# Nanobody design against a YqaI-like protein

The target was a YqaI-like protein from Bacillaceae, possibly a single domain of it, and the binder was a 123-residue nanobody.

Target sequence: MALEHPVIESIERTGFPVDLSEADHYGLDALGNEVFVGDDIYVFEEEFFLKETLLQETKETLQILGAEEMKA

Starting nanobody, numbered sequentially along the chain: QVQLQESGGGLVQAGGSLRVSCAASGRTLSSYSVAWFRQAPGKEREFLAAMNSLGRTLYGDSVRGRFTISRDYAKNSVDLQLDGLRPEDTAVYYCAARRGPPIPVPSYLYSYWGQGTQVTVSS

The predicted pose of the binder on its target:
Amino acid sequence: MALEHPVIESIERTGFPVDLSEADHYGLDALGNEVFVGDDIYVFEEEFFLKETLLQETKETLQILGAEEMKA
Amino acid sequence: QVQLQESGGGLVQAGGSLRVSCAASGRTLSSYSVAWFRQAPGKEREFLAAMNSLGRTLYGDSVRGRFTISRDYAKNSVDLQLDGLRPEDTAVYYCAARRGPPIPVPSYLYSYWGQGTQVTVSS
């Protein structure tokens, strides 16, 4: 069954799209990297780490120590 | 464990300055990330600025360039210098702390809170 999508209201092109990346900082991770809501992070104890900046060995170590991966 | 008490709030005219202070007892703040938030009636609590245990800082966009966070190790306090105050800066200012280097922006990630100090900016 093909659903009729609601008409997407035309986005007025005023030079600024609605940019959700401006919405919310999540903060600075334990290493000082800026993290935004929705970024992939590892959480270990009360620390969090931006995943994309980590060396593979660091990711493996965090996983061995029981860190959890989640969205910020 | 750590107890936080804000001071330095008050009434000031627009364009003026205040210094709010977050003093701690029970533990030194040297191993904590300490943040300042504010909340006006009917609004969500807003992140203003923080300094982590390594001395890194983060400022909210609304206050960048006007507010300055600093740490006084001798007084075991974290202070926020409020310059260029505007009526929309009127709020209760809260100090919060959590262990370690991370500086989260969401307030629910902070473990310790002071009771707040009122800042009122008149036009």

The site comprised the target's strand from Tyr26 to Asp29, nearby His25, Ala30 and Gly32, and the segment Glu46, Glu47 and Phe48. The starting nanobody met it mainly through CDR3, with Arg56 and Leu58 of CDR2 alongside. Nothing was measured in the lab: every structure and effect came from a computer prediction.

Trial 1. L58F + I103H was predicted to be deleterious. The nanobody's Leu58 had rested on the target's Gly27 and Leu28, while Ile103 both packed against Leu28 and shared a backbone hydrogen bond with it. The variant had no reliable pose. A bulkier ring or a more polar side chain may have suited this hydrophobic patch poorly, but the two effects could not be separated.

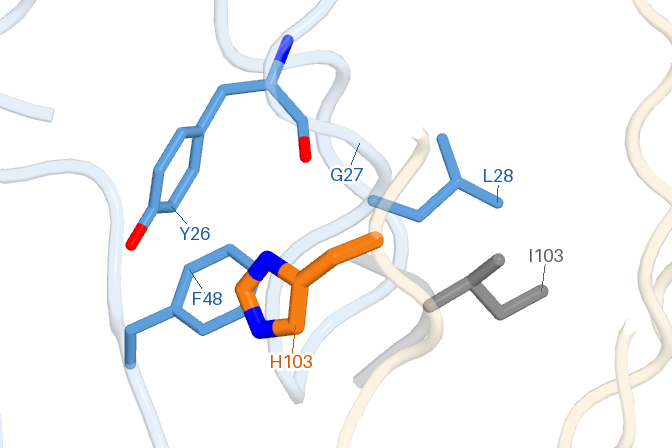
I103H laid onto the earlier pose near target Tyr26, Leu28 and Phe48, with the old side chain gray, the new one orange and target residues blue. Here and below, any dashes link polar atoms that lie close in one sampled model; some don't hold up in repeat predictions, and the text doesn't count them.

Trial 2. With P102A, computed binding went down. Pro102 in CDR3 had touched the target's Asp29, Ala30, Glu47 and Phe48, and the alanine variant could not be placed confidently. In this background, losing the ring may have cost contact surface or loop rigidity.

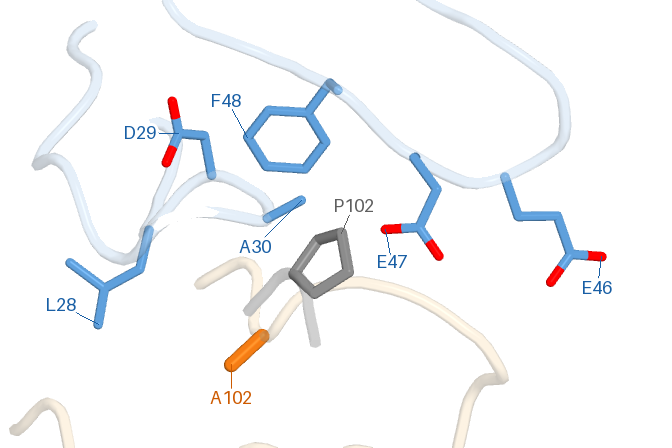
P102A laid onto the earlier pose near target Asp29, Ala30, Glu47 and Phe48.

Trial 3. P106Y was predicted to diminish binding. Pro106 in CDR3 had lain against the target's Tyr26, and no dependable pose emerged with tyrosine in its place. The large aromatic side chain may have been hard to accommodate there.

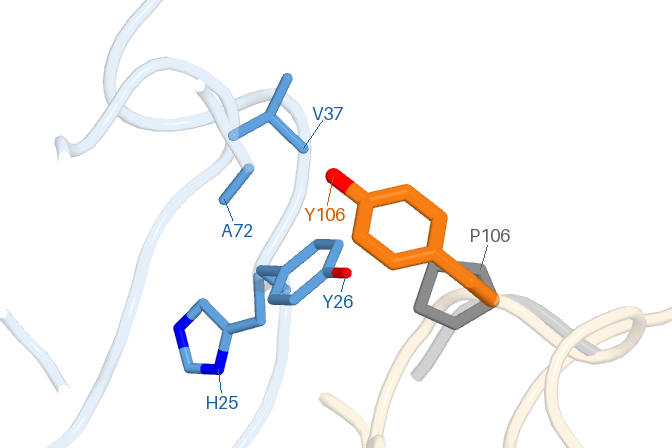
P106Y laid onto the earlier pose near target His25 and Tyr26.

Trial 4. G100F was predicted to be neutral. Gly100 in CDR3 had only grazed the target's Glu47, whereas phenylalanine packed against Glu46 and Glu47. Meanwhile, the nanobody's Leu109 lost contact with target Tyr26, perhaps offsetting any gain. The starting design remained the running best.

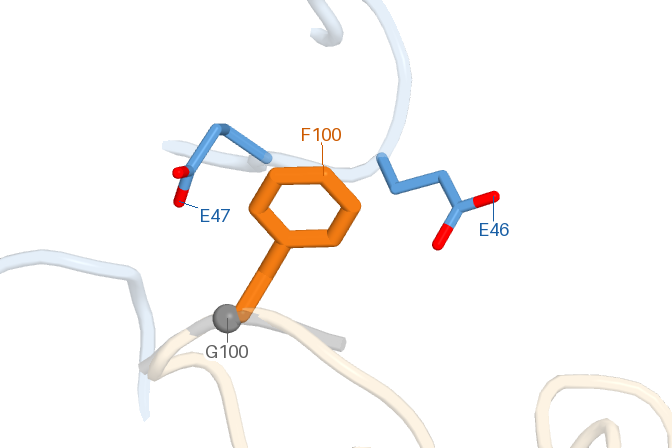
G100F beside target Glu46 and Glu47.

Trial 5. For S31E + P102A, predicted binding was much stronger, and the pair became the running best. Ala102 kept proline's contacts with the target's Asp29 and Phe48, gave up Ala30, and exchanged packing on Glu47 for a backbone hydrogen bond. Neighboring Pro101 now touched Glu47. Unlike proline, alanine has a backbone NH to donate, which could explain the bond. Yet P102A alone had been deleterious, so Glu31 evidently mattered in this combination. The contacts did not show why, since neither serine nor glutamate at this CDR1 position steadily touched the target.

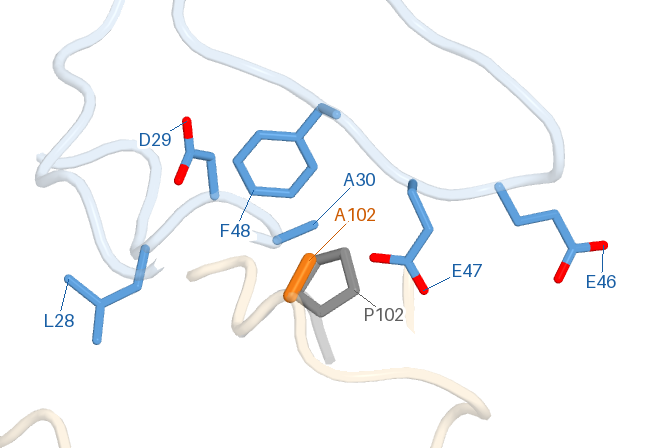
P102A among target Asp29, Ala30, Glu47 and Phe48.

Trial 6. Computed binding went down sharply with L58R + L109P. The nanobody's Leu58 had covered target Gly27 and Leu28, and Leu109 in CDR3 had leaned on Tyr26. The variant's pose was uncertain. Arginine put a charge at a nonpolar contact and proline constrained the backbone, so either could have been responsible.

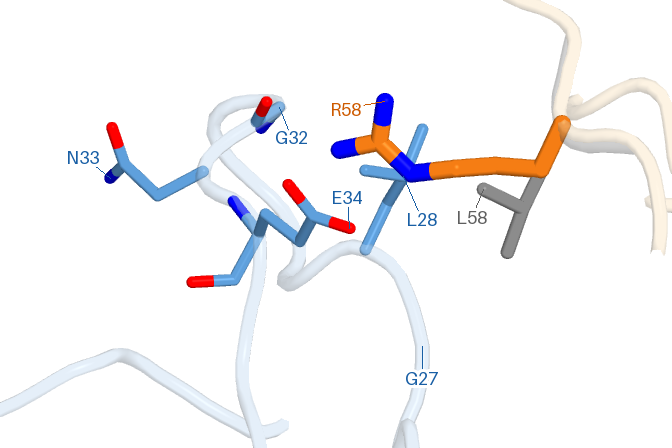
L58R laid onto the earlier pose near target Gly27, Leu28 and Glu34.

Trial 7. A102F + I103L was predicted to be strongly deleterious. These adjacent CDR3 positions had supplied hydrogen bonds to the target's Glu47 and Leu28, and no convincing pose was found once they changed. Phenylalanine may have crowded the space by Asp29 and Phe48, or the loss of isoleucine's strand-favoring branched shape may have loosened the backbone pairing.

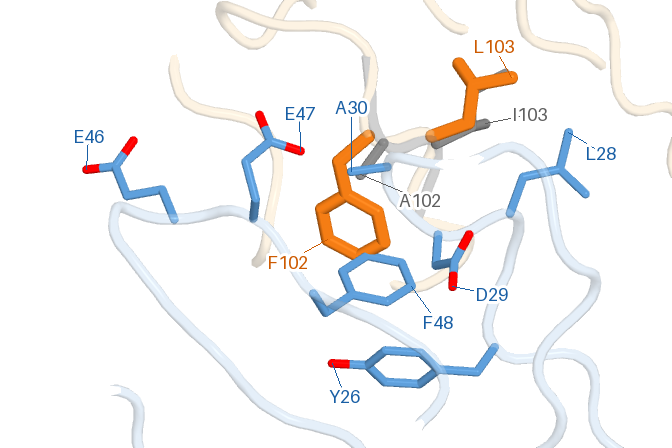
A102F + I103L laid onto the earlier pose near target Leu28, Asp29, Glu47 and Phe48.

Trial 8. V34T left predicted binding about the same. Neither valine nor the similarly shaped threonine at this CDR1 position made lasting contact with the target. The nanobody's Pro101 stopped touching target Glu47, at no apparent cost.

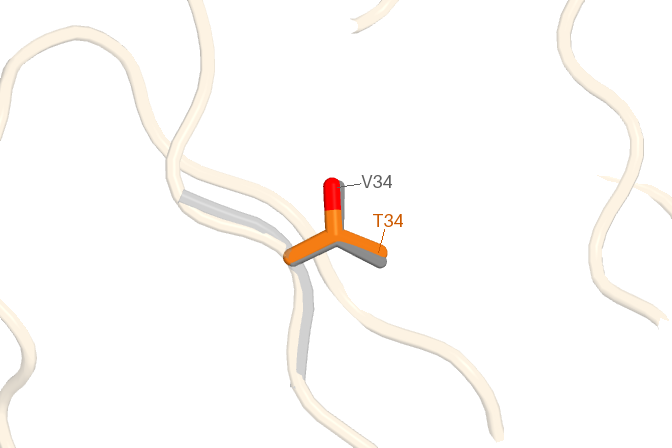
V34T with the old binder laid onto the new pose and no target residue near enough to draw.

Trial 9. P106L was predicted to be neutral. Leucine packed against the target's Tyr26 just as proline had, so the ring seemed dispensable. Together with the earlier P106Y, made in another background, this suggested that the position suited moderately sized aliphatic side chains.

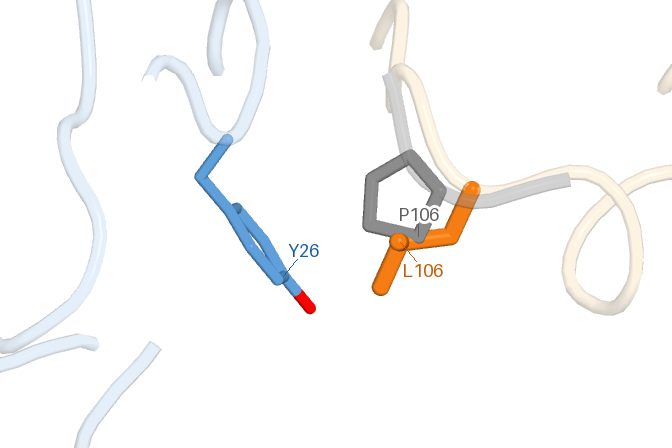
P106L beside target Tyr26.

Trial 10. Predicted binding was far weaker with I103E + P106D. The nanobody's Ile103 and Pro106 had provided nonpolar contacts with target Leu28 and Tyr26, and the variant could not be positioned with confidence. Carboxylates are costly to bury and may also have been repelled by this acidic target, though neither substitution was tested alone.

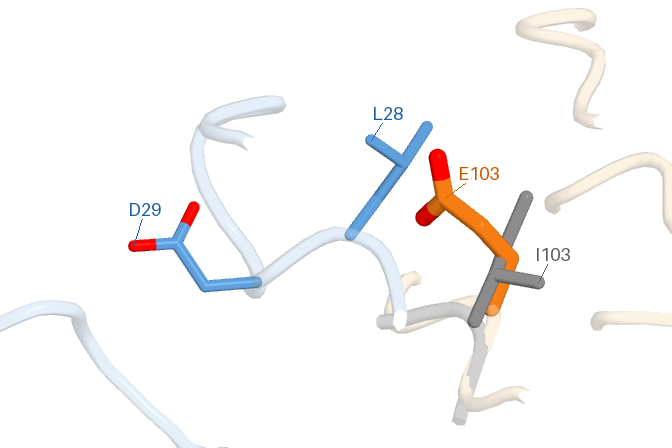
I103E laid onto the earlier pose near target Leu28 and Asp29.

Trial 11. P101L was predicted to boost binding and joined the running best. Pro101 in CDR3 had packed against the target's Ala30 and Glu47. Leucine kept the Ala30 contact and formed a backbone hydrogen bond to Glu47, plausibly because replacing proline freed another NH. The nanobody's Arg56 also gained contact with target Leu28, and Arg99 with Glu46.

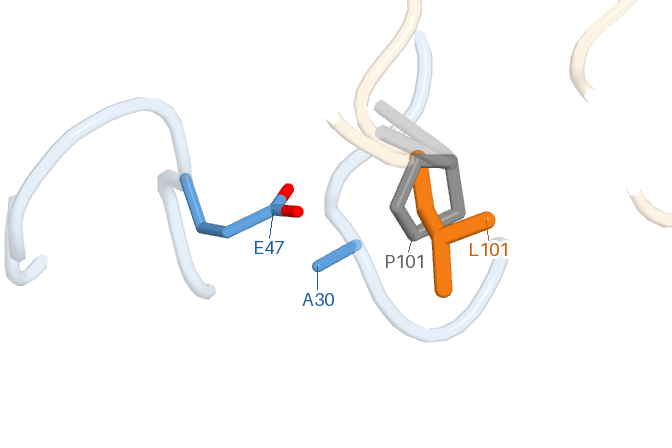
P101L beside target Ala30 and Glu47.

Trial 12. T57H + L58F made no clear difference to computed binding. In CDR2, His57 only brushed the target's Leu28, as threonine had. Phe58 kept leucine's contact with Leu28, lost Gly27 and reached target His25 and Glu34. That phenylalanine was tolerated here cast suspicion on I103H in trial 1, although the backgrounds differed.

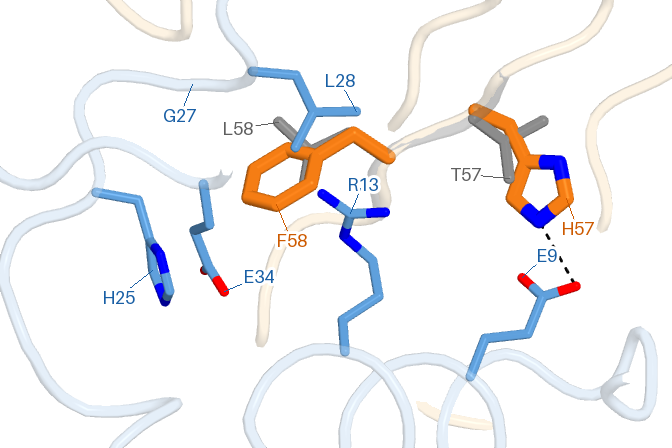
T57H + L58F near target His25, Gly27, Leu28 and Glu34, with the old binder laid onto the new pose.

Trial 13. Y108E was predicted to be neutral. This CDR3 position had no persistent target contact with either side chain. The nanobody's Arg56 and Arg99 lost their recently gained contacts with target Leu28 and Glu46, suggesting that those contributed little.

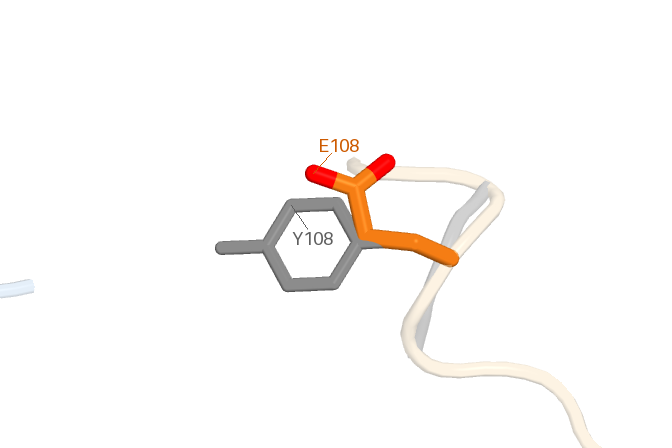
Y108E, with no target residue near enough to draw.

Trial 14. V34T, now made in the Leu101 background, again left computed binding essentially unchanged. This nanobody position stayed out of steady contact with the target, and the substitution was not carried forward.

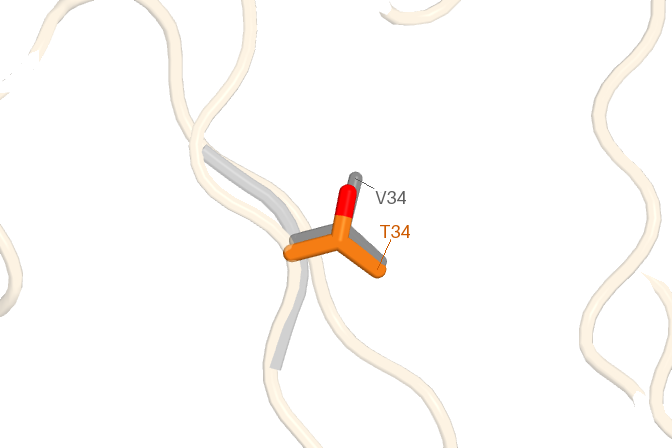
V34T, with no target residue near enough to draw.

Trial 15. With L101G, predicted binding was weaker. Glycine retained the backbone hydrogen bond to the target's Glu47 but lost the packing on Ala30, while the nanobody's Leu58 picked up target His25. Proline had offered packing without the bond and glycine the reverse, so leucine probably did best by providing both. Glycine's flexibility may also have hurt.

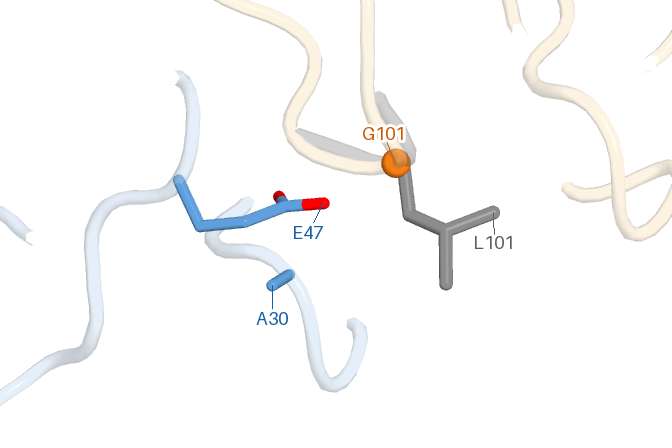
L101G beside target Ala30 and Glu47.

Trial 16. L58I was predicted to be neutral. Isoleucine covered the target's Gly27 and Leu28 as leucine had, although the nanobody's Arg56 lost its Leu28 contact. This CDR2 position appeared to accept several hydrophobic shapes.

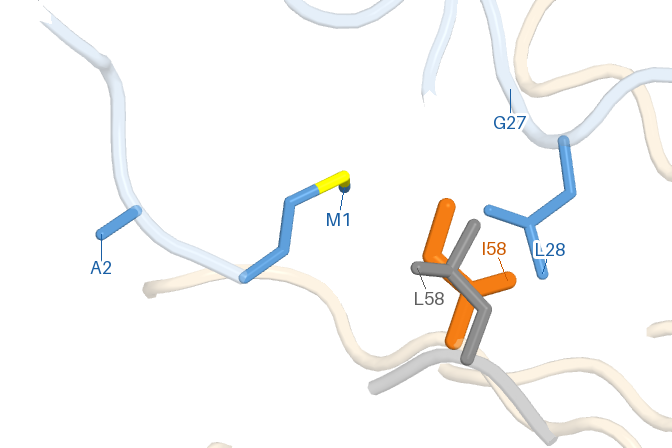
L58I near target Gly27 and Leu28.

Trial 17. Computed binding held roughly steady with R99E. Arg99 in CDR3 had packed against the target's Glu46, and glutamate placed a like charge near that residue. Repulsion might have been expected, and the contacts did not explain the lack of a penalty.

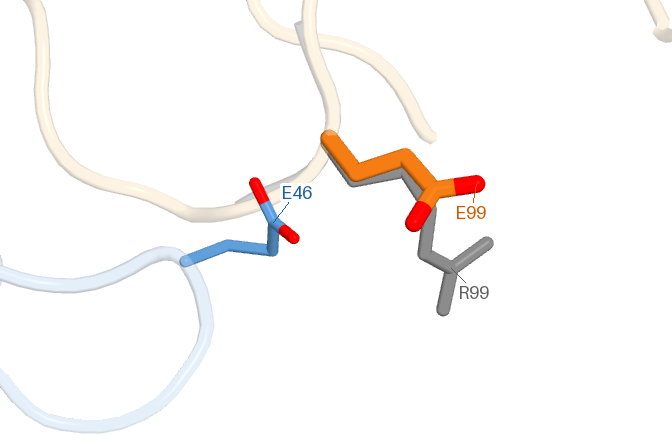
R99E beside target Glu46.

The best design overall came from trial 11 and carried S31E + P101L + P102A. Its predicted binding was much stronger than that of the starting nanobody, and its interface was modelled with confidence.

Final sequence: QVQLQESGGGLVQAGGSLRVSCAASGRTLSEYSVAWFRQAPGKEREFLAAMNSLGRTLYGDSVRGRFTISRDYAKNSVDLQLDGLRPEDTAVYYCAARRGLAIPVPSYLYSYWGQGTQVTVSS

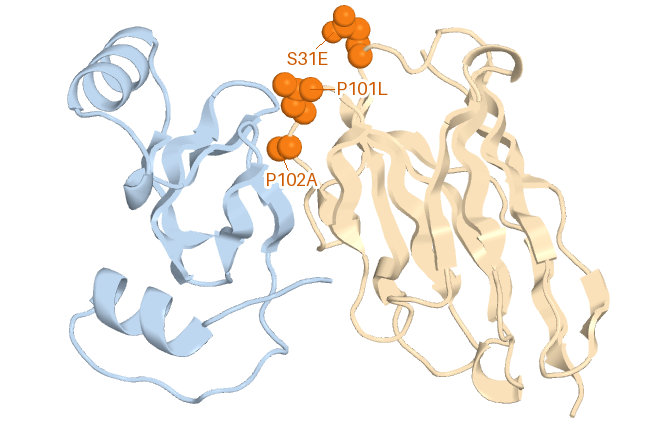
The final complex, with the target pale blue, the nanobody pale orange and the side chains that differ from the start as orange spheres.

The predictions favored a CDR3 that paired with the target's strand, with backbone hydrogen bonds from Ile103 to target Leu28 and from Val105 to Tyr26. Around this core, Pro104 packed on target Phe48, Pro106 and Leu109 lay against Tyr26, and Arg98 bonded to the backbone of Glu46. Positions 98, 104 and 105 were never varied, so their preferences remained untested.

Facing the target's Glu47, the predictions favored non-proline residues able to form backbone hydrogen bonds: leucine at 101, which also covered target Ala30, and a small alanine at 102, which helped only in the company of Glu31. Hydrophobic side chains suited position 58 over target Leu28, isoleucine was the safest choice at 103, and proline or leucine served at 106.

The substitutions to avoid were glycine at 101 and tyrosine at 106. Charges at 58, 103 or 106, histidine or leucine at 103, phenylalanine at 102 and proline at 109 were also suspect, though each was tried only as part of a pair that was predicted to diminish binding.